# Binder design against a TetR-family regulator

The target is a TetR-family transcriptional regulator from Pseudonocardiaceae.

Target sequence: MAPDAARRSDRSRRAILAAALELVETVGYAKLTIEAVAARAGVGKQTIYRWWPSKGPLLFDAFVELSAVGRAVRPWGDLGDDLKAELRDAIGELVERRFDQVCRVLVHEARTDLVTLLLTPRRVVMEQRLATAQRAGEIRGDVDVPAAVELLLGPVYHRWLLRTGPLTGTFSDTVVDLTLRALRG

Starting binder sequence: SIERLENTLRDLDNQIEANRIVIKILRKSKEKGDPEAEALIEFFKKRRAKFKEQYRETAEALEKAKRAQ

Folding the sequences together gives this model.
């Protein structure tokens, strides 16, 4: 693909992803159609079908694009610092307007299954980080790692979903500190 | 550098595992009759395959870098 065509293709891809998010906010997920996305993005529907076979994959990539902005692969260092960085990133994702609004649309339509898919990558990263720490003796060998990840993420998702308090880094840092006392005790 | 390659391999391994788990969740949805599940499974299988190829290439580069050290 020539350089100018690659740049135009990338602009079209971003326009398609943005259109999908905007339409979910206005018409919901059940009523979202590839035809409506194509019309809003100013492309033919065959352009969309070449990249995404249906609206589910399209919406997933739209969320990946939102979540990937500014994130770099970073080295693992201190366990506490790594977990704090993960929860601060999770908060940044959850408070982003479109992520927040589209996820709430999915919950309203009883599509928490799709929300779970969007949240799975972070759960996996945190499980692998804790499992690595466990093998290195940094937390007790009898710790149920999936349950420990639920202790870390649960308070953040609870505050986000039910709006019970502000989602701050101070809050999530405290969650990490309390959880690590339990895992090391 | 060796450190950058090691960090990239770890990220790729996380992505491969995350996609495996997503496919597992979607297979349960397919068993329950979700008409969207099959297309999503195929989409995530393709994503996982791309990450696996990148892992193989990065692992080869890491081995070459270690031998040159």
């Amino acid at each position: 693909m020539a350089p100018d065509a690659a740049r135009r293709s990338d602009r079209s891809r971003r326009a398609i992803l943005a259109a999908a998010l905007e339409l979910v906010e206005t018409v919901g997920y059940a009523k979202l159609t590839i035809e409506a996305v194509a019309a809003r993005a100013g492309v033919g529907k065959q352009t969309i079908y070449r990249w995404w076979p249906s609206k589910g994959p399209l919406l997933f990539d739209a969320f990946v694009e939102l979540s990937a902005v500014g994130r770099a692969v970073r080295p693992w260092g201190d366990l506490g610092d790594d977990l704090k960085a993960e929860l601060r990133d999770a908060i940044g994702e959850l408070v982003e307007r479109r992520f927040d609004q589209v996820c709430r649309v999915l919950v309203h339509e009883a599509r928490t299954d799709l929300v779970t898919l969007l949240l799975t990558p972070r759960r996996v990263v945190m499980e692998q980080r804790l499992a690595t720490a466990q093998r290195a003796g940094e937390i007790r060998g009898d710790v149920d790692v999936p349950a420990a990840v639920e202790l870390l993420l649960g308070p953040v998702y609870h505050r986000w979903l039910l709006r019970t308090g502000p989602l701050t880094g101070t809050f999530s840092d405290t969650v990490v500190d309390l959880t690590l006392r339990a895992l090391r005790g | 550098s060796i450190e950058r390659l090691e960090n990239t391999l770890r990220d790729l391994d996380n992505q491969i595992e995350a996609n495996r788990i997503v496919i597992k969740i979607l297979r349960k949805s397919k068993e329950k009759g979700d008409p969207e599940a099959e297309a999503l499974i195929e989409f995530f299988k393709k994503r996982r395959a791309k990450f696996k190829e990148q892992y193989r290439e990065t692992a080869e580069a890491l081995e070459k870098a270690k031998r040159a050290q």

All structures and effects on binding are computed rather than measured, with each outcome reflecting how a modelled interface is judged.

## Helix 2 and the target's Phe60

What does F44E, in binder helix 2, do to the starting design?

Prediction: The swap is predicted to be strongly deleterious. Glu44 touches the target's Phe60 as Phe44 does, but binder Arg47 loses contact with that ring. A charged carboxylate is probably a poor substitute for an aromatic partner here. The starting design remains the reference, the best design so far, on which each new swap is made.

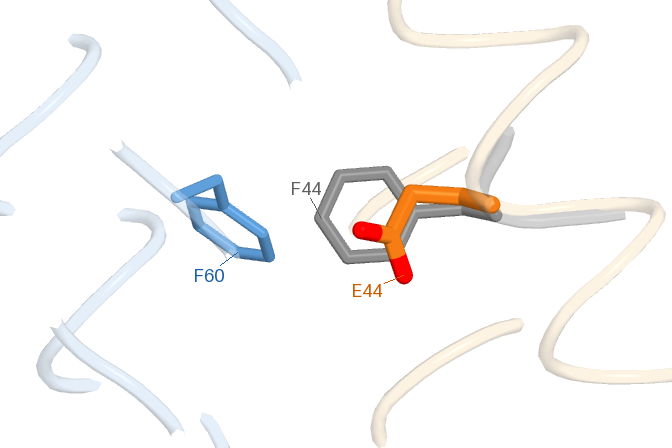
F44E beside target Phe60, with the old side chain in gray, the new one in orange and the target in blue. Only one of the repeated predictions is pictured each time, with dashes for its possible hydrogen bonds; the discussion ignores those that don't recur across predictions.

How does R47S, a turn further along helix 2, compare?

Prediction: Predicted binding is improved. Arg47 lies against target Phe60 and forms a salt bridge with target Asp61, whereas Ser47 makes no consistent contact. Binder Leu40, however, now reaches Phe60. Removing the long arginine may allow hydrophobic packing that is worth more than the salt bridge. This design becomes the reference, and R47S is carried forward.

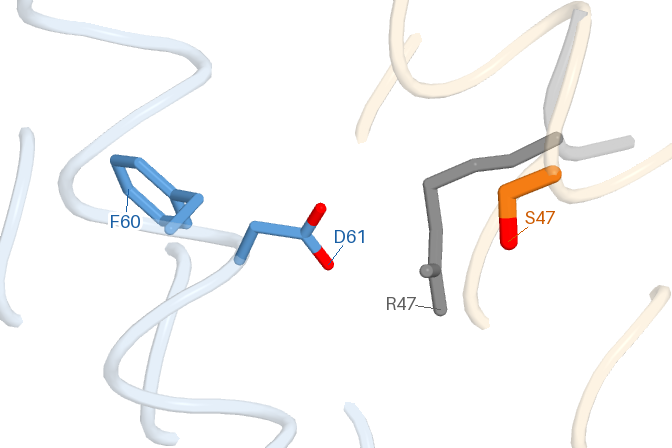
R47S with target Phe60 and Asp61.

What follows from L40Y, also in helix 2?

Prediction: The predicted effect is negative. Tyr40 keeps leucine's contacts with target Gly56, Pro57 and Phe60 and adds Leu114 and Leu117, but the binder shifts. New contacts form, including a hydrogen bond from binder Glu36 to target Ser54, while binder Arg10 loses its hydrogen bond to target Arg74, and binder Asn14 and Glu17 part from target Val125 and Val124. The larger ring seems to fit at the expense of helix 1, and Leu40 stays.

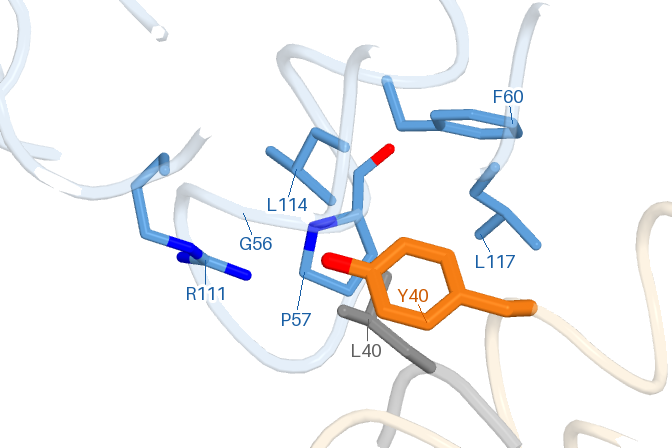
L40Y among target Gly56, Pro57, Phe60, Arg111, Leu114 and Leu117.

## The target-facing sides of both helices

Does I21L, in helix 1, make a difference?

Prediction: Predicted binding is essentially unchanged. Ile21 rests against target Thr120, while Leu21 only grazes Thr120 and Val124. The looser fit carries no clear cost, which suggests that the exact branching of this hydrophobic side chain matters little. The reference keeps Ile21.

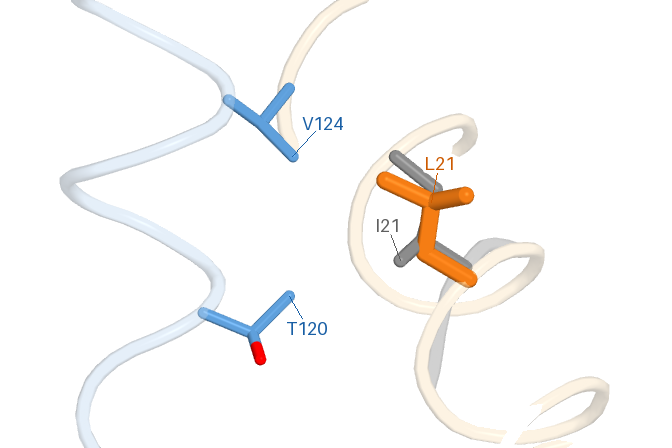
I21L near target Thr120 and Val124.

How does the design with L40F fare?

Prediction: Predicted binding is greatly reduced. Like tyrosine, Phe40 extends beyond target Gly56, Pro57 and Phe60 to Leu114 and Leu117. Binder Ala39 picks up target Pro53, but Asn14, Ile21 and Ile25 in helix 1 lose target Val125, Thr120 and Leu117, respectively. Both aromatic swaps disturb helix 1, pointing to ring bulk more than to tyrosine's hydroxyl. The swap is dropped.

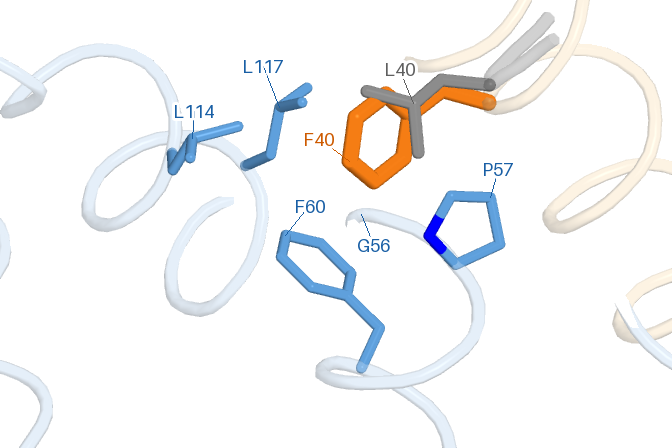
L40F with target Gly56, Pro57, Phe60, Leu114 and Leu117.

What is the effect of D11N in helix 1?

Prediction: The predicted effect is strongly negative. Asp11 and Asn11 both lie against target Val73, yet with asparagine, binder Arg10 loses its hydrogen bond to the backbone of target Arg74, and binder Phe43 leaves target Phe60. The aspartate's charge may help to position Arg10, though the direct contact does not explain the result. Asp11 is retained.

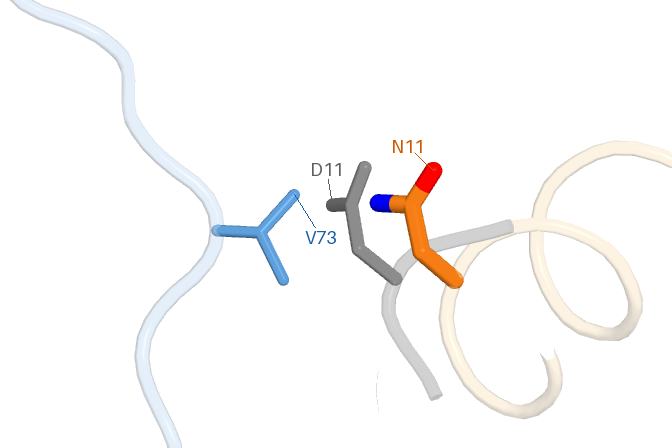
D11N next to target Val73.

What happens with L40K?

Prediction: The swap is predicted to be highly deleterious. Leu40 sits on target Gly56, Pro57 and Phe60, whereas the lysine design cannot be placed reliably, so its contacts are unknown. Burying a charge against this nonpolar patch is a likely difficulty, since lysine would have to give up its surrounding water. The reference stands.

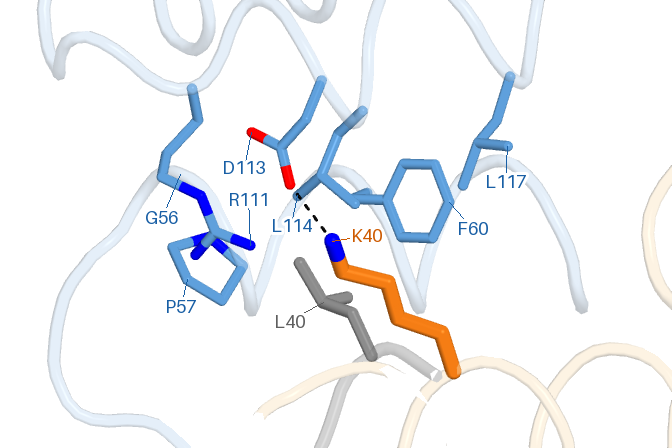
L40K with target Gly56, Pro57, Phe60, Arg111, Asp113, Leu114 and Leu117.

How does the interface respond to A18V in helix 1?

Prediction: Predicted binding falls sharply. Val18 meets the same target residues as Ala18, Pro121 and Val124, but in helix 2, Leu40 loses target Phe60 and Phe43 loses both Phe60 and Asp61. The branched valine may act as a wedge where only a methyl group fits, easing the other helix away. Ala18 stays.

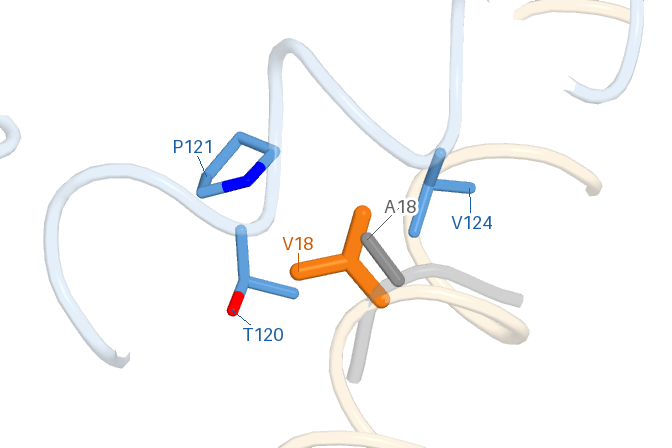
A18V facing target Thr120, Pro121 and Val124.

## Contacts with the target's loops and the Pro57 patch

What does R10Q do in helix 1?

Prediction: It has a large negative predicted effect. Gln10 still touches target Trp76 but lacks arginine's hydrogen bond to the backbone of Arg74, in the same target loop. A new contact between binder Ile21 and target Val124 does not compensate. Glutamine can donate hydrogen bonds but is probably too short for this one, and Arg10 is kept.

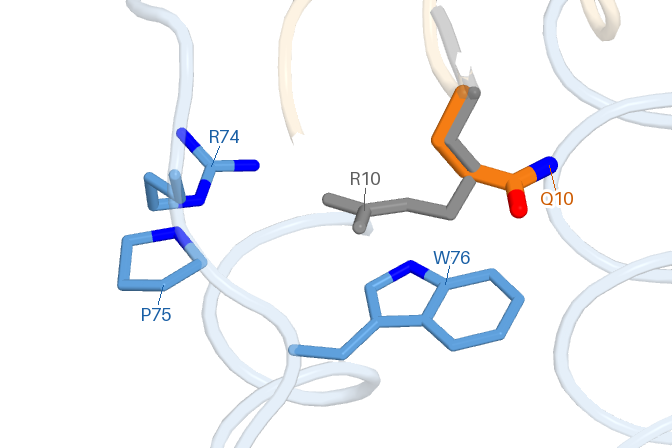
R10Q alongside target Arg74, Pro75 and Trp76.

Where does E36H, early in helix 2, leave the design?

Prediction: The swap is predicted to be roughly neutral. Glu36 touches and hydrogen-bonds to target Tyr29 and forms a salt bridge with target Arg111, while His36 meets target Phe60 and Leu114 in a shifted pose. Binder Arg4 gains target Pro75, and binder Asn7 hydrogen-bonds to the backbone of target Trp76. Meanwhile, binder Arg10 loses its hydrogen bond, and Glu17 and Ile21 lose their packing. These gains and losses appear to cancel, and the reference keeps Glu36.

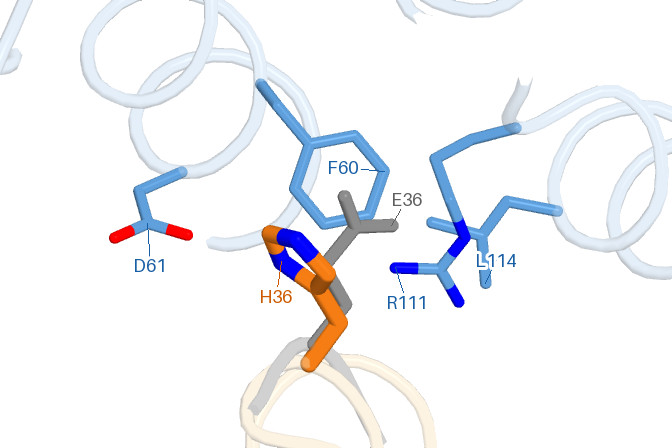
E36H, with the old binder laid onto the new pose, near target Phe60, Asp61, Arg111 and Leu114.

What comes of F43N in helix 2?

Prediction: Predicted binding is severely reduced. In the reference, Phe43 spans target Pro57, Phe60 and Asp61. With Asn43, no dependable arrangement of the complex emerges. A small polar amide presumably cannot replace the broad surface of the ring, and the swap is discarded.

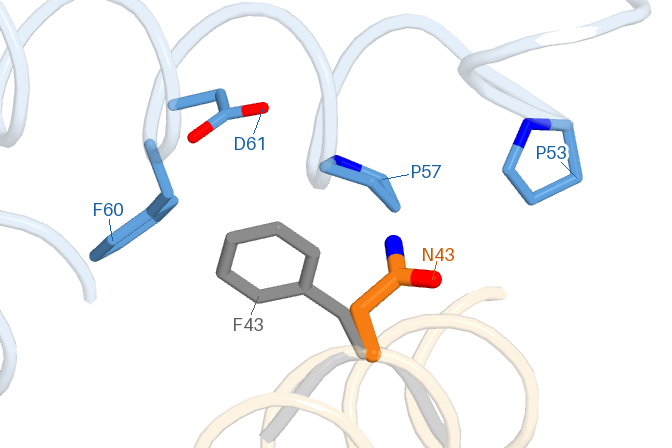
F43N, laid onto the earlier design's pose, with target Pro53, Pro57, Phe60 and Asp61.

How does N7G, near the start of helix 1, compare?

Prediction: The swap is predicted to be deleterious. Asn7 rests on target Pro75, whereas Gly7 only brushes target Val73. Glycine has no side chain to pack and tends to destabilize helices, and either could contribute. Asn7 remains.

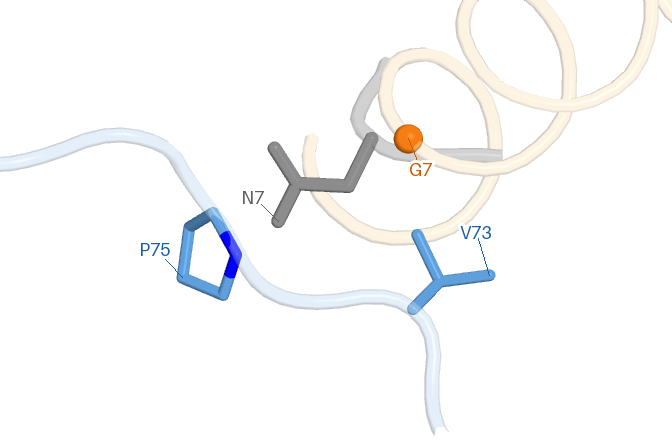
N7G near target Val73 and Pro75.

What is the outcome of F43Y?

Prediction: The predicted effect is positive. Tyr43 preserves phenylalanine's contacts with target Pro57, Phe60 and Asp61 and adds a hydrogen bond to Asp61. Taken with F43N, this suggests that a polar group helps here when a ring supplies the packing and the reach. This design becomes the reference, carrying both F43Y and R47S.

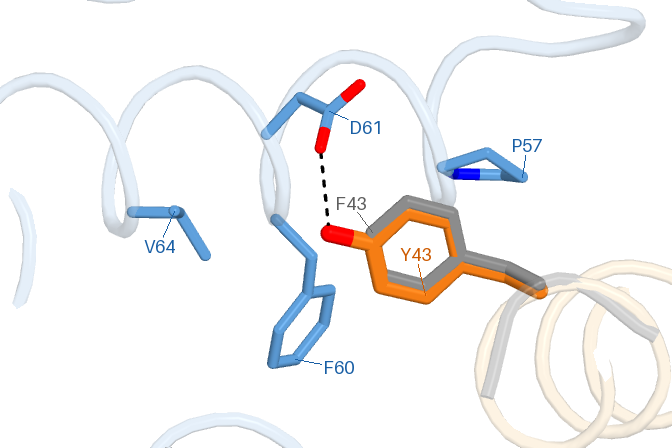
F43Y with target Pro57, Phe60, Asp61 and Val64.

## Opposite the target's Phe60 and Gln128

What does F44M do to this reference?

Prediction: Predicted binding is much reduced. Met44 takes over the contact with target Phe60, but binder Tyr43 loses that ring and binder Ala39 loses target Pro57. Since glutamate and hydrophobic methionine both fare poorly, position 44 seems to need phenylalanine's flat, rigid shape as well as its nonpolar character. Phe44 is retained.

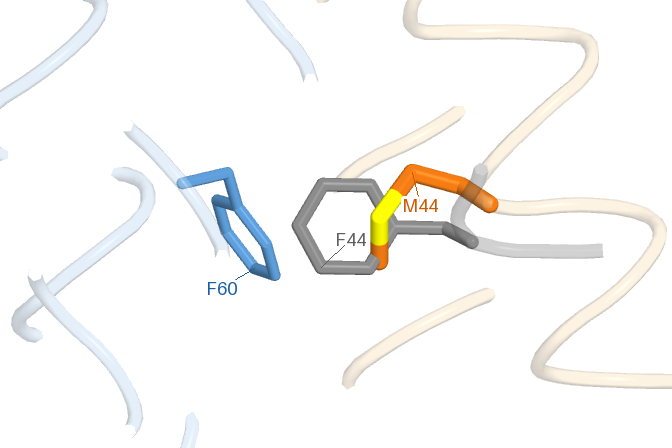
F44M beside target Phe60.

How does N14H, in helix 1, fare?

Prediction: Predicted binding is about the same. Asn14 touches target Val125 and Gln128. His14 keeps both, reaches target Trp76 and hydrogen-bonds to Gln128. The contacts do not explain why these additions bring no clear gain, and the swap is not carried forward.

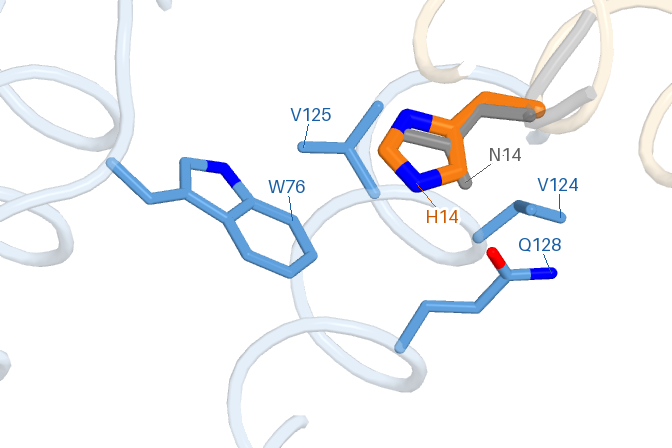
N14H among target Trp76, Val124, Val125 and Gln128.

## The whole interface

The best design overall combines F43Y and R47S. Its predicted binding is greatly improved over the start, and its interface is modelled with confidence.

Final binder sequence: SIERLENTLRDLDNQIEANRIVIKILRKSKEKGDPEAEALIEYFKKSRAKFKEQYRETAEALEKAKRAQ

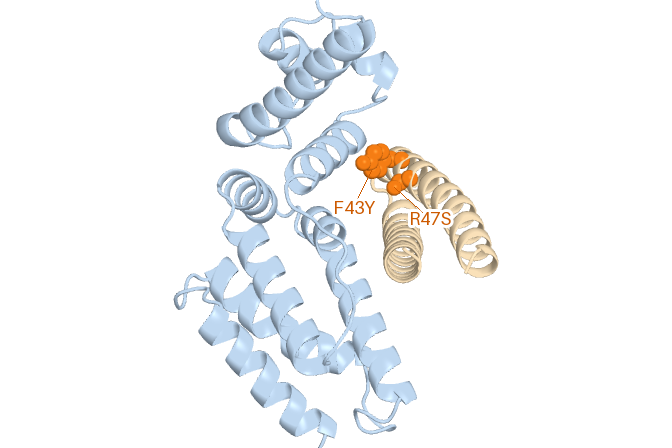
The final complex, with the target in pale blue, the binder in pale orange and the side chains from F43Y and R47S as orange spheres.

On binder helix 2, the predictions favor a closely fitted hydrophobic cluster around the target's Pro57 and Phe60: a medium-sized aliphatic Leu40, an aromatic Phe44, and a Tyr43 that both packs and hydrogen-bonds to target Asp61. At nearby position 47, small serine is preferred to arginine despite the lost salt bridge.

On helix 1, they favor a small Ala18 against target Pro121 and Val124, with Asn7, acidic Asp11 and the long hydrogen-bond donor Arg10 along the target loop from Val73 to Trp76. Binder positions 14 and 36 tolerate histidine, and 21 tolerates leucine, without clear benefit.

The predictions argue against a ring or lysine at binder position 40, losing the ring at 43 or 44, added bulk at 18, glycine at 7, and neutral amides at 10 or 11. Extra contacts at one position are no guarantee of better predicted binding, especially when the other helix loses some of its own.